Reading a nanobody interface through its mutants

The target is a bacterial nucleotidyltransferase domain-containing protein: MAIEEAAIENEVRRVFLDRAEALRGHRILMFGSRVSGTAGPLSDFDIGVDGAEPLDLGLFYEIEEALEQLPTLHRLDWVDLNRASRKVAESARREGRVLYEA

The starting nanobody binder, numbered sequentially along its chain, is: QVQLVESGGGSVQAGGSLRLSCAASGRTSSIVLAAWFRQAPGKERENVAVIDLNDGDTYYAESVKGRFTISRDNAKNTVYLQMNSLKPEDTAVYYCAALDRDYNYSYSLRNLQYWGQGTQVTVSS

Structure prediction before any mutation:
């Protein structure tokens, strides 16, 4: 099933909206090529969570599974910015677009 | 390079227990997460349990919560899966897997770098 980029972003945002209470104090960023304007039609969606602390593993993997179930052919890369490399985390925080903030 | 070797598999009757071990060797200093997966005949491989090797945080698949316990002994580079109250549906090949932070910053279970060859667990009714 082919979905426009905006439709994919809306499906992704819904995953987080459904978990708003658990995500309190965190924000969800889109980053990487989809934000920098270098993405092609087949580029991945890079999605990160940022907050004062990383998510518990249980919530992190619950969200990974929910993102995997979305009806898209695109790969969705899911990362906790408090666990990412310094380079990735700094870039995402500086240049990312907020998809959701609880 | 890291090598993972599982052991402890075997046959047991329903209600019984087994303990699996996963010994790591090689350059393990950047391994930050370990996991157990299983694959039953005709089924997709599925995650069973995860442990963060630094802080001990864990995650369990719903089908095994309360029955299985993942643990670690960092001094021995070994991870364990204690399996209690076994059911026939737990019959599968069990695999140990590990995440190297130098190659995977996302902690995604879709991108684990190292895998063991598997150990068979068979639970008869």
């Amino acid at each position: 099933m082919a979905i426009e980029e905006a439709a994919i972003e809306n499906e992704v945002r819904r995953v987080f909206l459904d978990r708003a209470e658990a995500l309190r104090g965190h924000r969800i960023l889109m980053f990487g090529s989809r934000v920098s304007g270098t993405a092609g039609p087949l580029s991945d969606f890079d999605i990160g969570v940022d907050g004062a602390e990383p998510l518990d593993l249980g919530l992190f993997y619950e969200i990974e599974e929910a993102l995997e179930q979305l009806p898209t052919l695109h790969r969705l890369d899911w990362v906790d910015l408090n666990r990412a490399s310094r380079k990735v985390a700094e870039s995402a925080r500086r240049e990312g677009r907020v998809l959701y903030e609880a | 390079q890291v090598q993972l070797v599982e052991s402890g598999g075997g046959s047991v009757q329903a209600g019984g227990s087994l303990r699996l071990s996963c010994a790591a060797s090689g350059r393990t200093s950047s391994i930050v997460l370990a996991a157990w997966f299983r694959q039953a005949p005709g089924k997709e491989r599925e995650n069973v349990a995860v442990i963060d090797l630094n802080d001990g945080d864990t995650y369990y698949a719903e089908s095994v919560k309360g029955r299985f316990t993942i643990s670690r002994d960092n001094a021995k580079n070994t991870v364990y899966l204690q399996m209690n109250s076994l059911k026939p549906e737990d019959t599968a090949v069990y695999y140990c897997a590990a995440l190297d932070r130098d190659y995977n910053y996302s902690y995604s279970l879709r991108n684990l770098q190292y895998w063991g060859q598997g150990t068979q667990v068979t639970v008869s009714s």

All structures and changes in binding here are predicted, not measured.

Does changing the binder's tyrosine 105 to aspartate make it bind less or more avidly? Prediction: about equally avidly. In CDR3, the tyrosine packs against target Val79, Ala84 and Val88. Aspartate keeps the Ala84 contact and hydrogen-bonds to the backbone and side chain of target Ser85, apparently a fair exchange. The starting design remains the parent sequence, on which the next mutant is built.

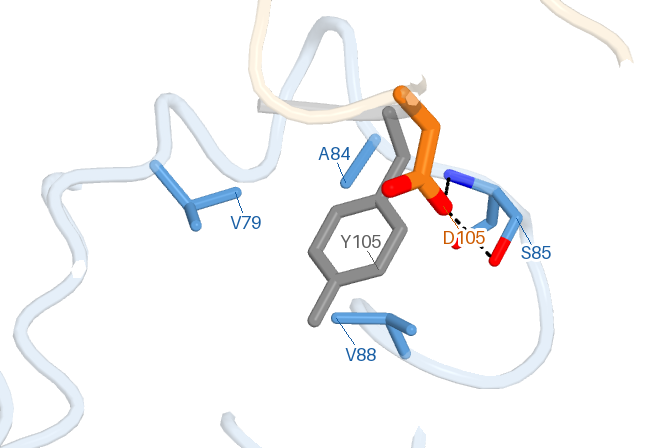
Tyrosine 105 to aspartate near target Val79, Ala84, Ser85 and Val88, with the old side chain gray, the new one orange and the target blue. The close-ups each come from a single predicted structure, whose polar contacts are dashed; the text follows the consensus of the predictions, so the two can differ.

What happens when the binder carries aspartate 57 to methionine and leucine 109 to valine? Prediction: binding probably deteriorates. In CDR2, methionine removes a like-charge encounter with target Asp56 but forfeits a hydrogen bond to the backbone of target Leu57. In CDR3, valine still touches target Tyr61. The lost bond may matter, though either replacement could be responsible.

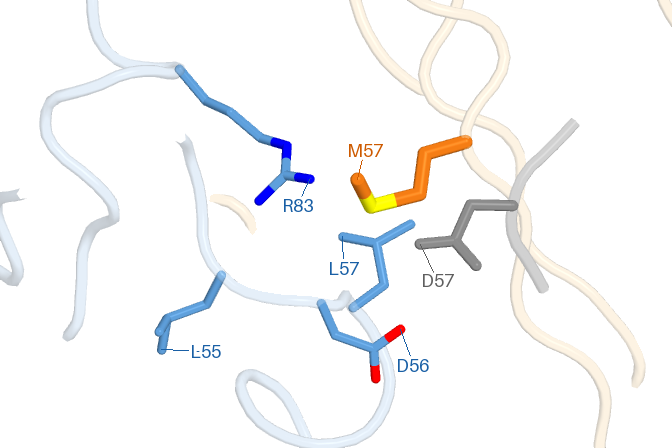
Aspartate 57 to methionine beside target Asp56 and Leu57.

Are the binder replacements aspartate 57 to tyrosine and serine 106 to valine harmful or helpful? Prediction: very harmful, apparently. The old residues meet target Leu57 and Val79, respectively. Both replacements add bulk, but the mutant has no reliable modelled pose from which to read a cause.

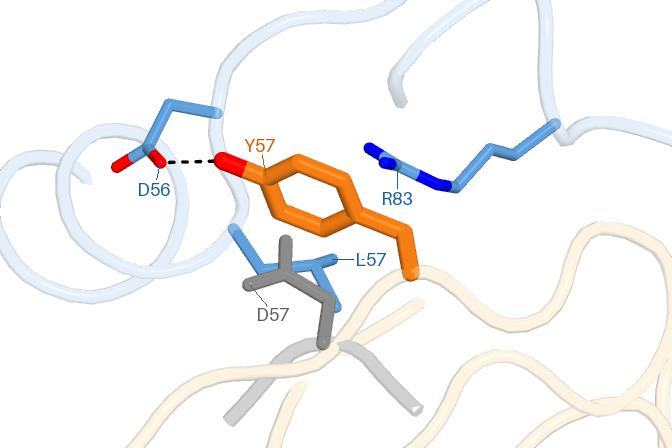
Aspartate 57 to tyrosine, with target Asp56, Leu57 and Arg83.

Suppose the binder had leucine 33 to glutamate, aspartate 52 to glycine and leucine 109 to methionine. Would it bind more poorly? Prediction: yes, more poorly. Glu33 in CDR1 gains a hydrogen bond to target Tyr61, while position 52 still only grazes target Leu57. Met109 abandons Tyr61, and binder Ser108 loses its bond to target Glu64. These losses may outweigh the gain.

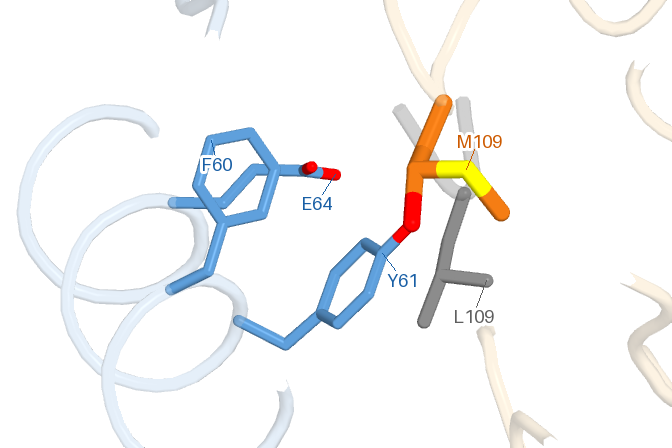
Leucine 109 to methionine near target Phe60, Tyr61 and Glu64.

In which direction do aspartate 57 to glutamate, tyrosine 105 to phenylalanine and serine 106 to glutamate push the nanobody's binding? Prediction: downward. Glu57 keeps both the backbone bond and the repulsion from target Asp56. Phe105 trades target Val79 and Val88 for Ser85. Glu106 puts a charge against the nonpolar Val79, one plausible cost.

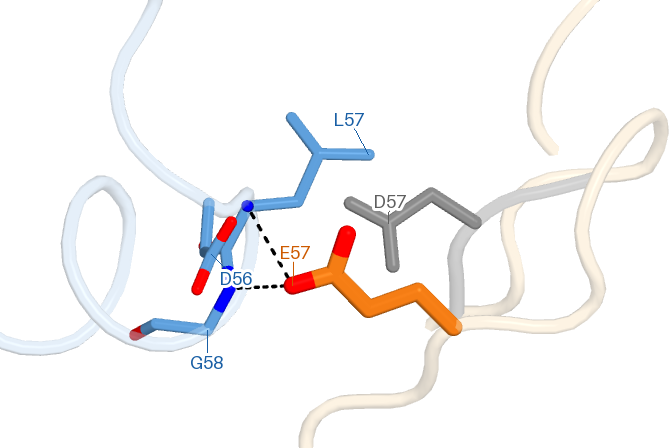
Aspartate 57 to glutamate beside target Asp56, Leu57 and Gly58.

Is a binder with tyrosine 105 to aspartate and serine 108 to lysine a downgrade? Prediction: no, an upgrade. Asp105 bonds to target Ser85 and packs against Ala84 and Val88. Lys108 gives up the hydrogen bond to target Glu64, while binder Asp55 gains a salt bridge to target Arg83. Since Asp105 alone was neutral, the lysine or the pairing seems responsible, perhaps because positive charge suits the acidic surroundings. This mutant becomes the parent sequence.

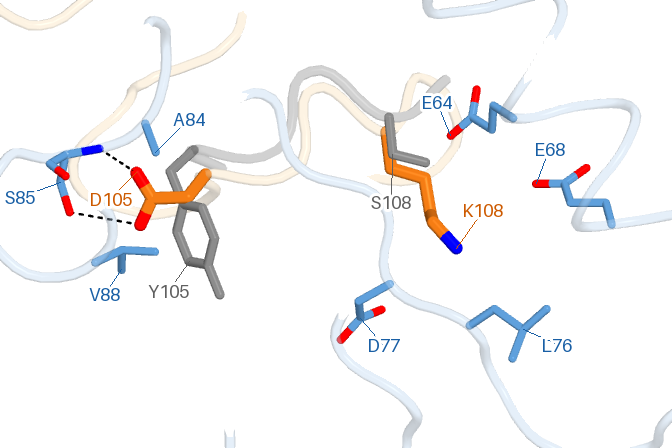
Tyrosine 105 to aspartate and serine 108 to lysine, with target Glu64, Asp77, Ala84, Ser85 and Val88.

Does changing the binder's leucine 109 to tryptophan make it bind less or more avidly? Prediction: about equally avidly. Both residues lie against target Tyr61. The pose shifts, adding packing on target Leu57 but breaking two salt bridges to Arg83, effects that may cancel. Leucine stays.

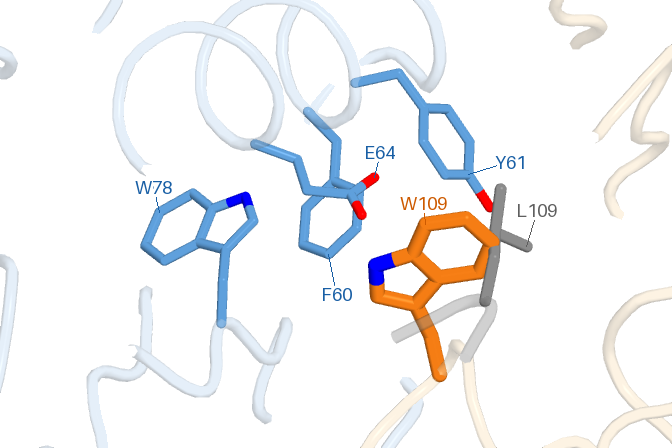
Leucine 109 to tryptophan near target Tyr61 and Trp78, with the old binder laid onto the new pose.

What happens when the binder carries isoleucine 51 to tryptophan? Prediction: binding probably deteriorates sharply. Isoleucine only brushes target Leu57, and tryptophan finds no lasting partner. Binder Asp105 and Tyr107 also lose packing. This position usually faces into a nanobody's fold, so the large ring may distort the binding loops.

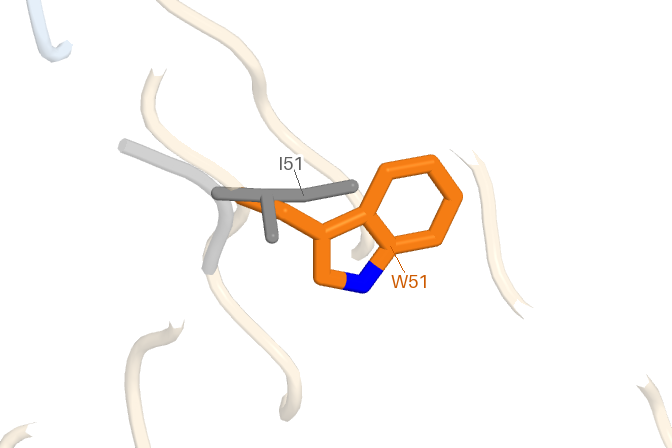
Isoleucine 51 to tryptophan, with no target residue close enough to draw.

Are the binder replacements threonine 58 to isoleucine, arginine 101 to leucine and serine 106 to glycine harmful or helpful? Prediction: harmful, apparently. Positions 58 and 106 touch the target only lightly before and after, while Leu101 loses the arginine's contact with target Ser85. Binder Asp52, Asp55 and Asp57 all lose salt bridges to target Arg83, a likely contributor.

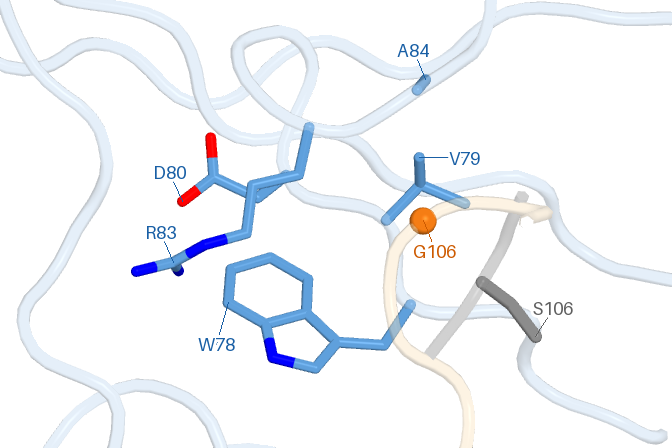
Serine 106 to glycine near target Trp78, Val79 and Arg83.

Suppose the binder had aspartate 105 to tyrosine, tyrosine 107 to aspartate and leucine 109 to isoleucine. Would it bind more poorly? Prediction: no, about as well as before. The pose shifts, position 105 leaves target Ser85, and position 107 leaves target Leu57, Phe60, Tyr61 and Arg83. Ile109 moves from Tyr61 to target Asp77 and Val79. The contacts do not explain why so much loss is tolerated, and the parent sequence stands.

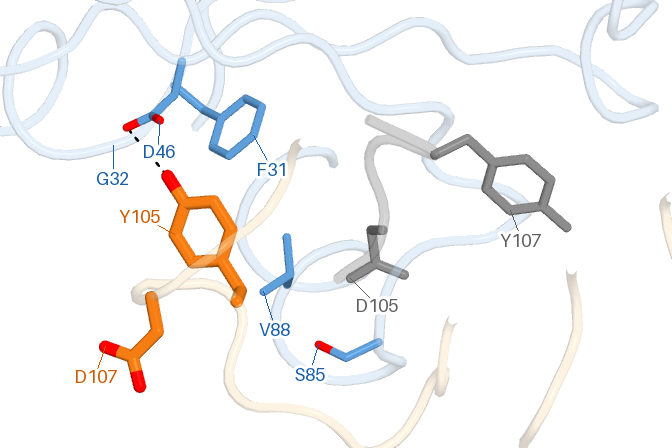
Aspartate 105 to tyrosine and tyrosine 107 to aspartate, with target Phe31, Asp46, Ser85 and Val88, and the old binder laid onto the new pose.

In which direction do tyrosine 107 to isoleucine, lysine 108 to serine and glutamine 113 to asparagine push the nanobody's binding? Prediction: upward. Ile107 keeps the packing on target Phe60 and Arg83 and the backbone bond to Tyr61. Ser108 restores the bond to target Glu64, and binder Ser106 gains one to the backbone of target Trp78. Position 113 has no stable contact either way. A smaller hydrophobic residue may let its neighbours settle, though no replacement is tested alone. All three enter the parent sequence.

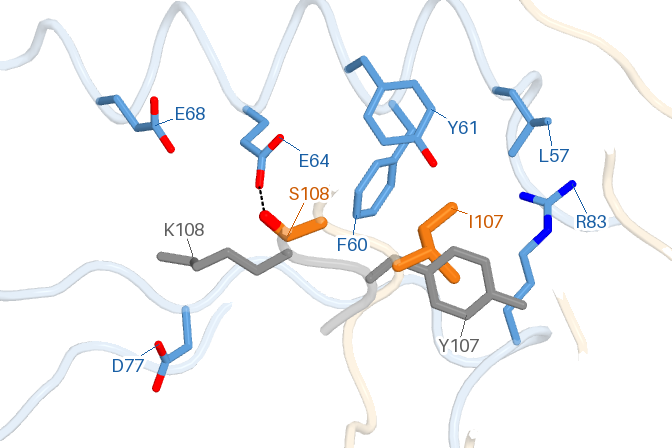
Tyrosine 107 to isoleucine and lysine 108 to serine, with target Phe60, Tyr61, Glu64 and Arg83.

Is a binder with aspartate 55 to threonine a downgrade? Prediction: no, an upgrade. This CDR2 position exchanges a salt bridge with target Arg83 for packing on target Pro54, and binder Asp105 regains target Ala84. The bridge may be dispensable because binder Asp52 also pairs with Arg83, while threonine's methyl group suits a proline ring. This mutant becomes the parent sequence.

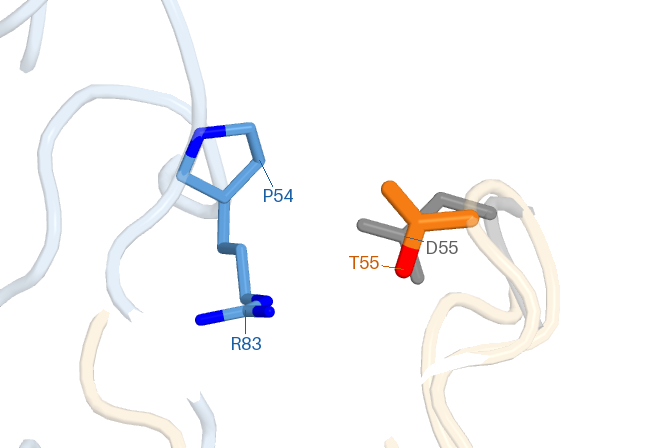
Aspartate 55 to threonine beside target Pro54 and Arg83.

Does a nanobody with arginine 101 to lysine, serine 106 to isoleucine and serine 108 to tryptophan bind less or more avidly? Prediction: far less avidly. Lys101 keeps target Ala84 and adds a backbone bond with Ser85, but the serines' bonds to target Trp78 and Glu64 vanish. Trp108 rests on target Arg75 and Asp77 in a shifted pose, suggesting that the added bulk does not fit the original arrangement.

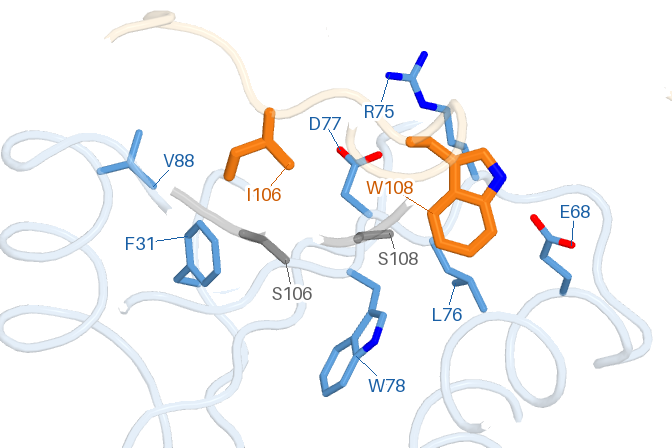
Serine 108 to tryptophan and serine 106 to isoleucine, with target Arg75, Asp77 and Trp78, and the old binder laid onto the new pose.

What happens when the binder carries aspartate 52 to tyrosine and aspartate 105 to leucine? Prediction: binding probably deteriorates greatly. Tyr52 packs on target Arg83 but cannot form the salt bridge. Leu105 retains only target Val88, losing both bonds to Ser85. Binder Asp57 picks up Arg83 but loses its bond to target Leu57. Packing seems a poor substitute for these polar links.

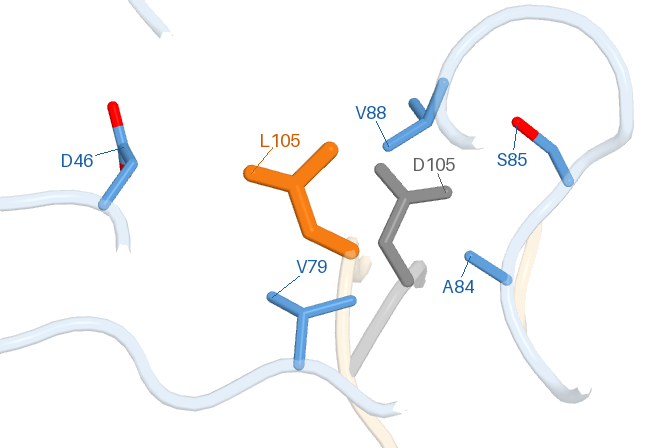
Aspartate 105 to leucine near target Ala84, Ser85 and Val88.

Are the binder replacements valine 50 to isoleucine and arginine 110 to asparagine harmful or helpful? Prediction: very harmful, apparently. Ile50 adds target Tyr61 to its contact with Leu57. The shorter, neutral Asn110 loses the salt bridge to target Glu68, and binder Thr55 and Asp105 lose contacts too. The missing bridge is a plausible cause, but crowding at position 50 cannot be excluded.

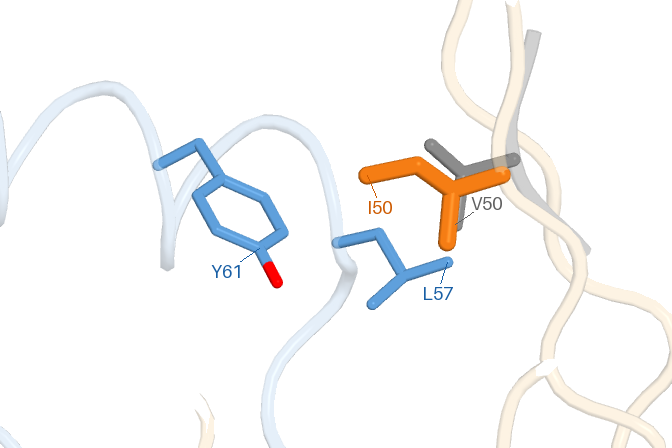
Valine 50 to isoleucine beside target Leu57 and Tyr61.

Suppose the binder had isoleucine 107 to threonine and serine 108 to arginine. Would it bind more poorly? Prediction: yes, more poorly. Thr107 keeps the backbone bond but stops packing on target Phe60 and Tyr61. Arg108 forms salt bridges with target Glu64 and Glu68, yet approaches the positive Arg75. Binder Asp105 and Ser106 each lose a hydrogen bond, so the new bridges apparently cannot cover the costs.

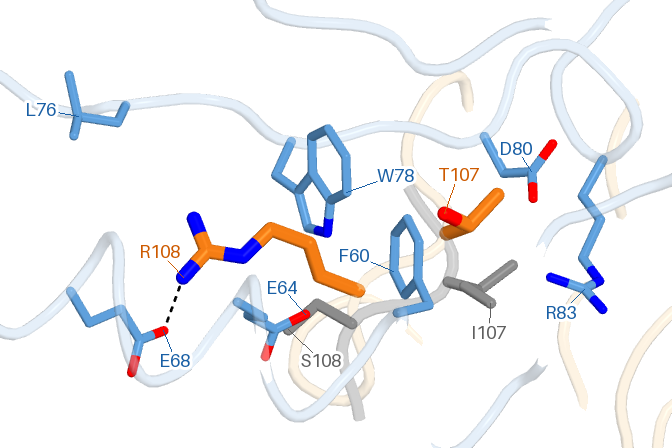
Isoleucine 107 to threonine and serine 108 to arginine, with target Phe60, Glu64, Glu68 and Arg83.

The best design, predicted to bind far better than the start, carries Thr55, Asp105, Ile107 and Asn113: QVQLVESGGGSVQAGGSLRLSCAASGRTSSIVLAAWFRQAPGKERENVAVIDLNTGDTYYAESVKGRFTISRDNAKNTVYLQMNSLKPEDTAVYYCAALDRDYNDSISLRNLNYWGQGTQVTVSS

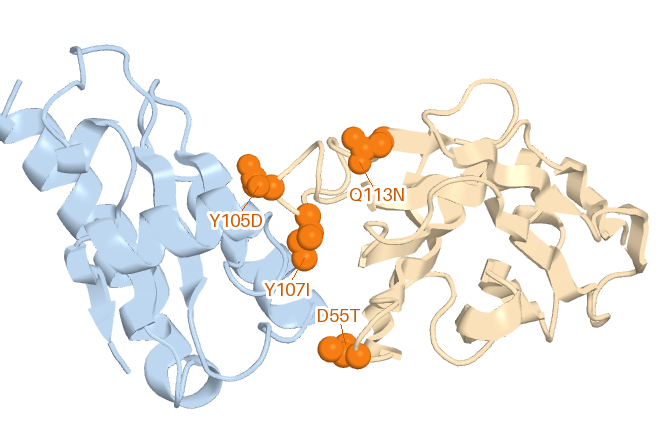
The final complex, with the target pale blue, the binder pale orange and side chains that differ from the start as orange spheres.

The predictions favor hydrophobic cover for the target helix bearing Leu57, Phe60 and Tyr61, supplied by binder Leu33, Val50, Tyr59, Ile107 and Leu109. Around it, they favor acidic binder residues at 52 for target Arg83, at 57 for the Leu57 backbone and at 105 for Ser85. Small hydroxyl-bearing residues suit binder positions 55, 106 and 108, facing target Pro54, Trp78 and Glu64, and binder Arg110 complements target Glu68.

They disfavor tryptophan at binder position 51, and every mutant replacing Asp52, Asp57, Ser106 or Arg110 fares worse, although always with other replacements present. Extra bulk and extra salt bridges bring no dependable predicted gain, so judge each replacement by what its neighbours keep as well as by what it adds.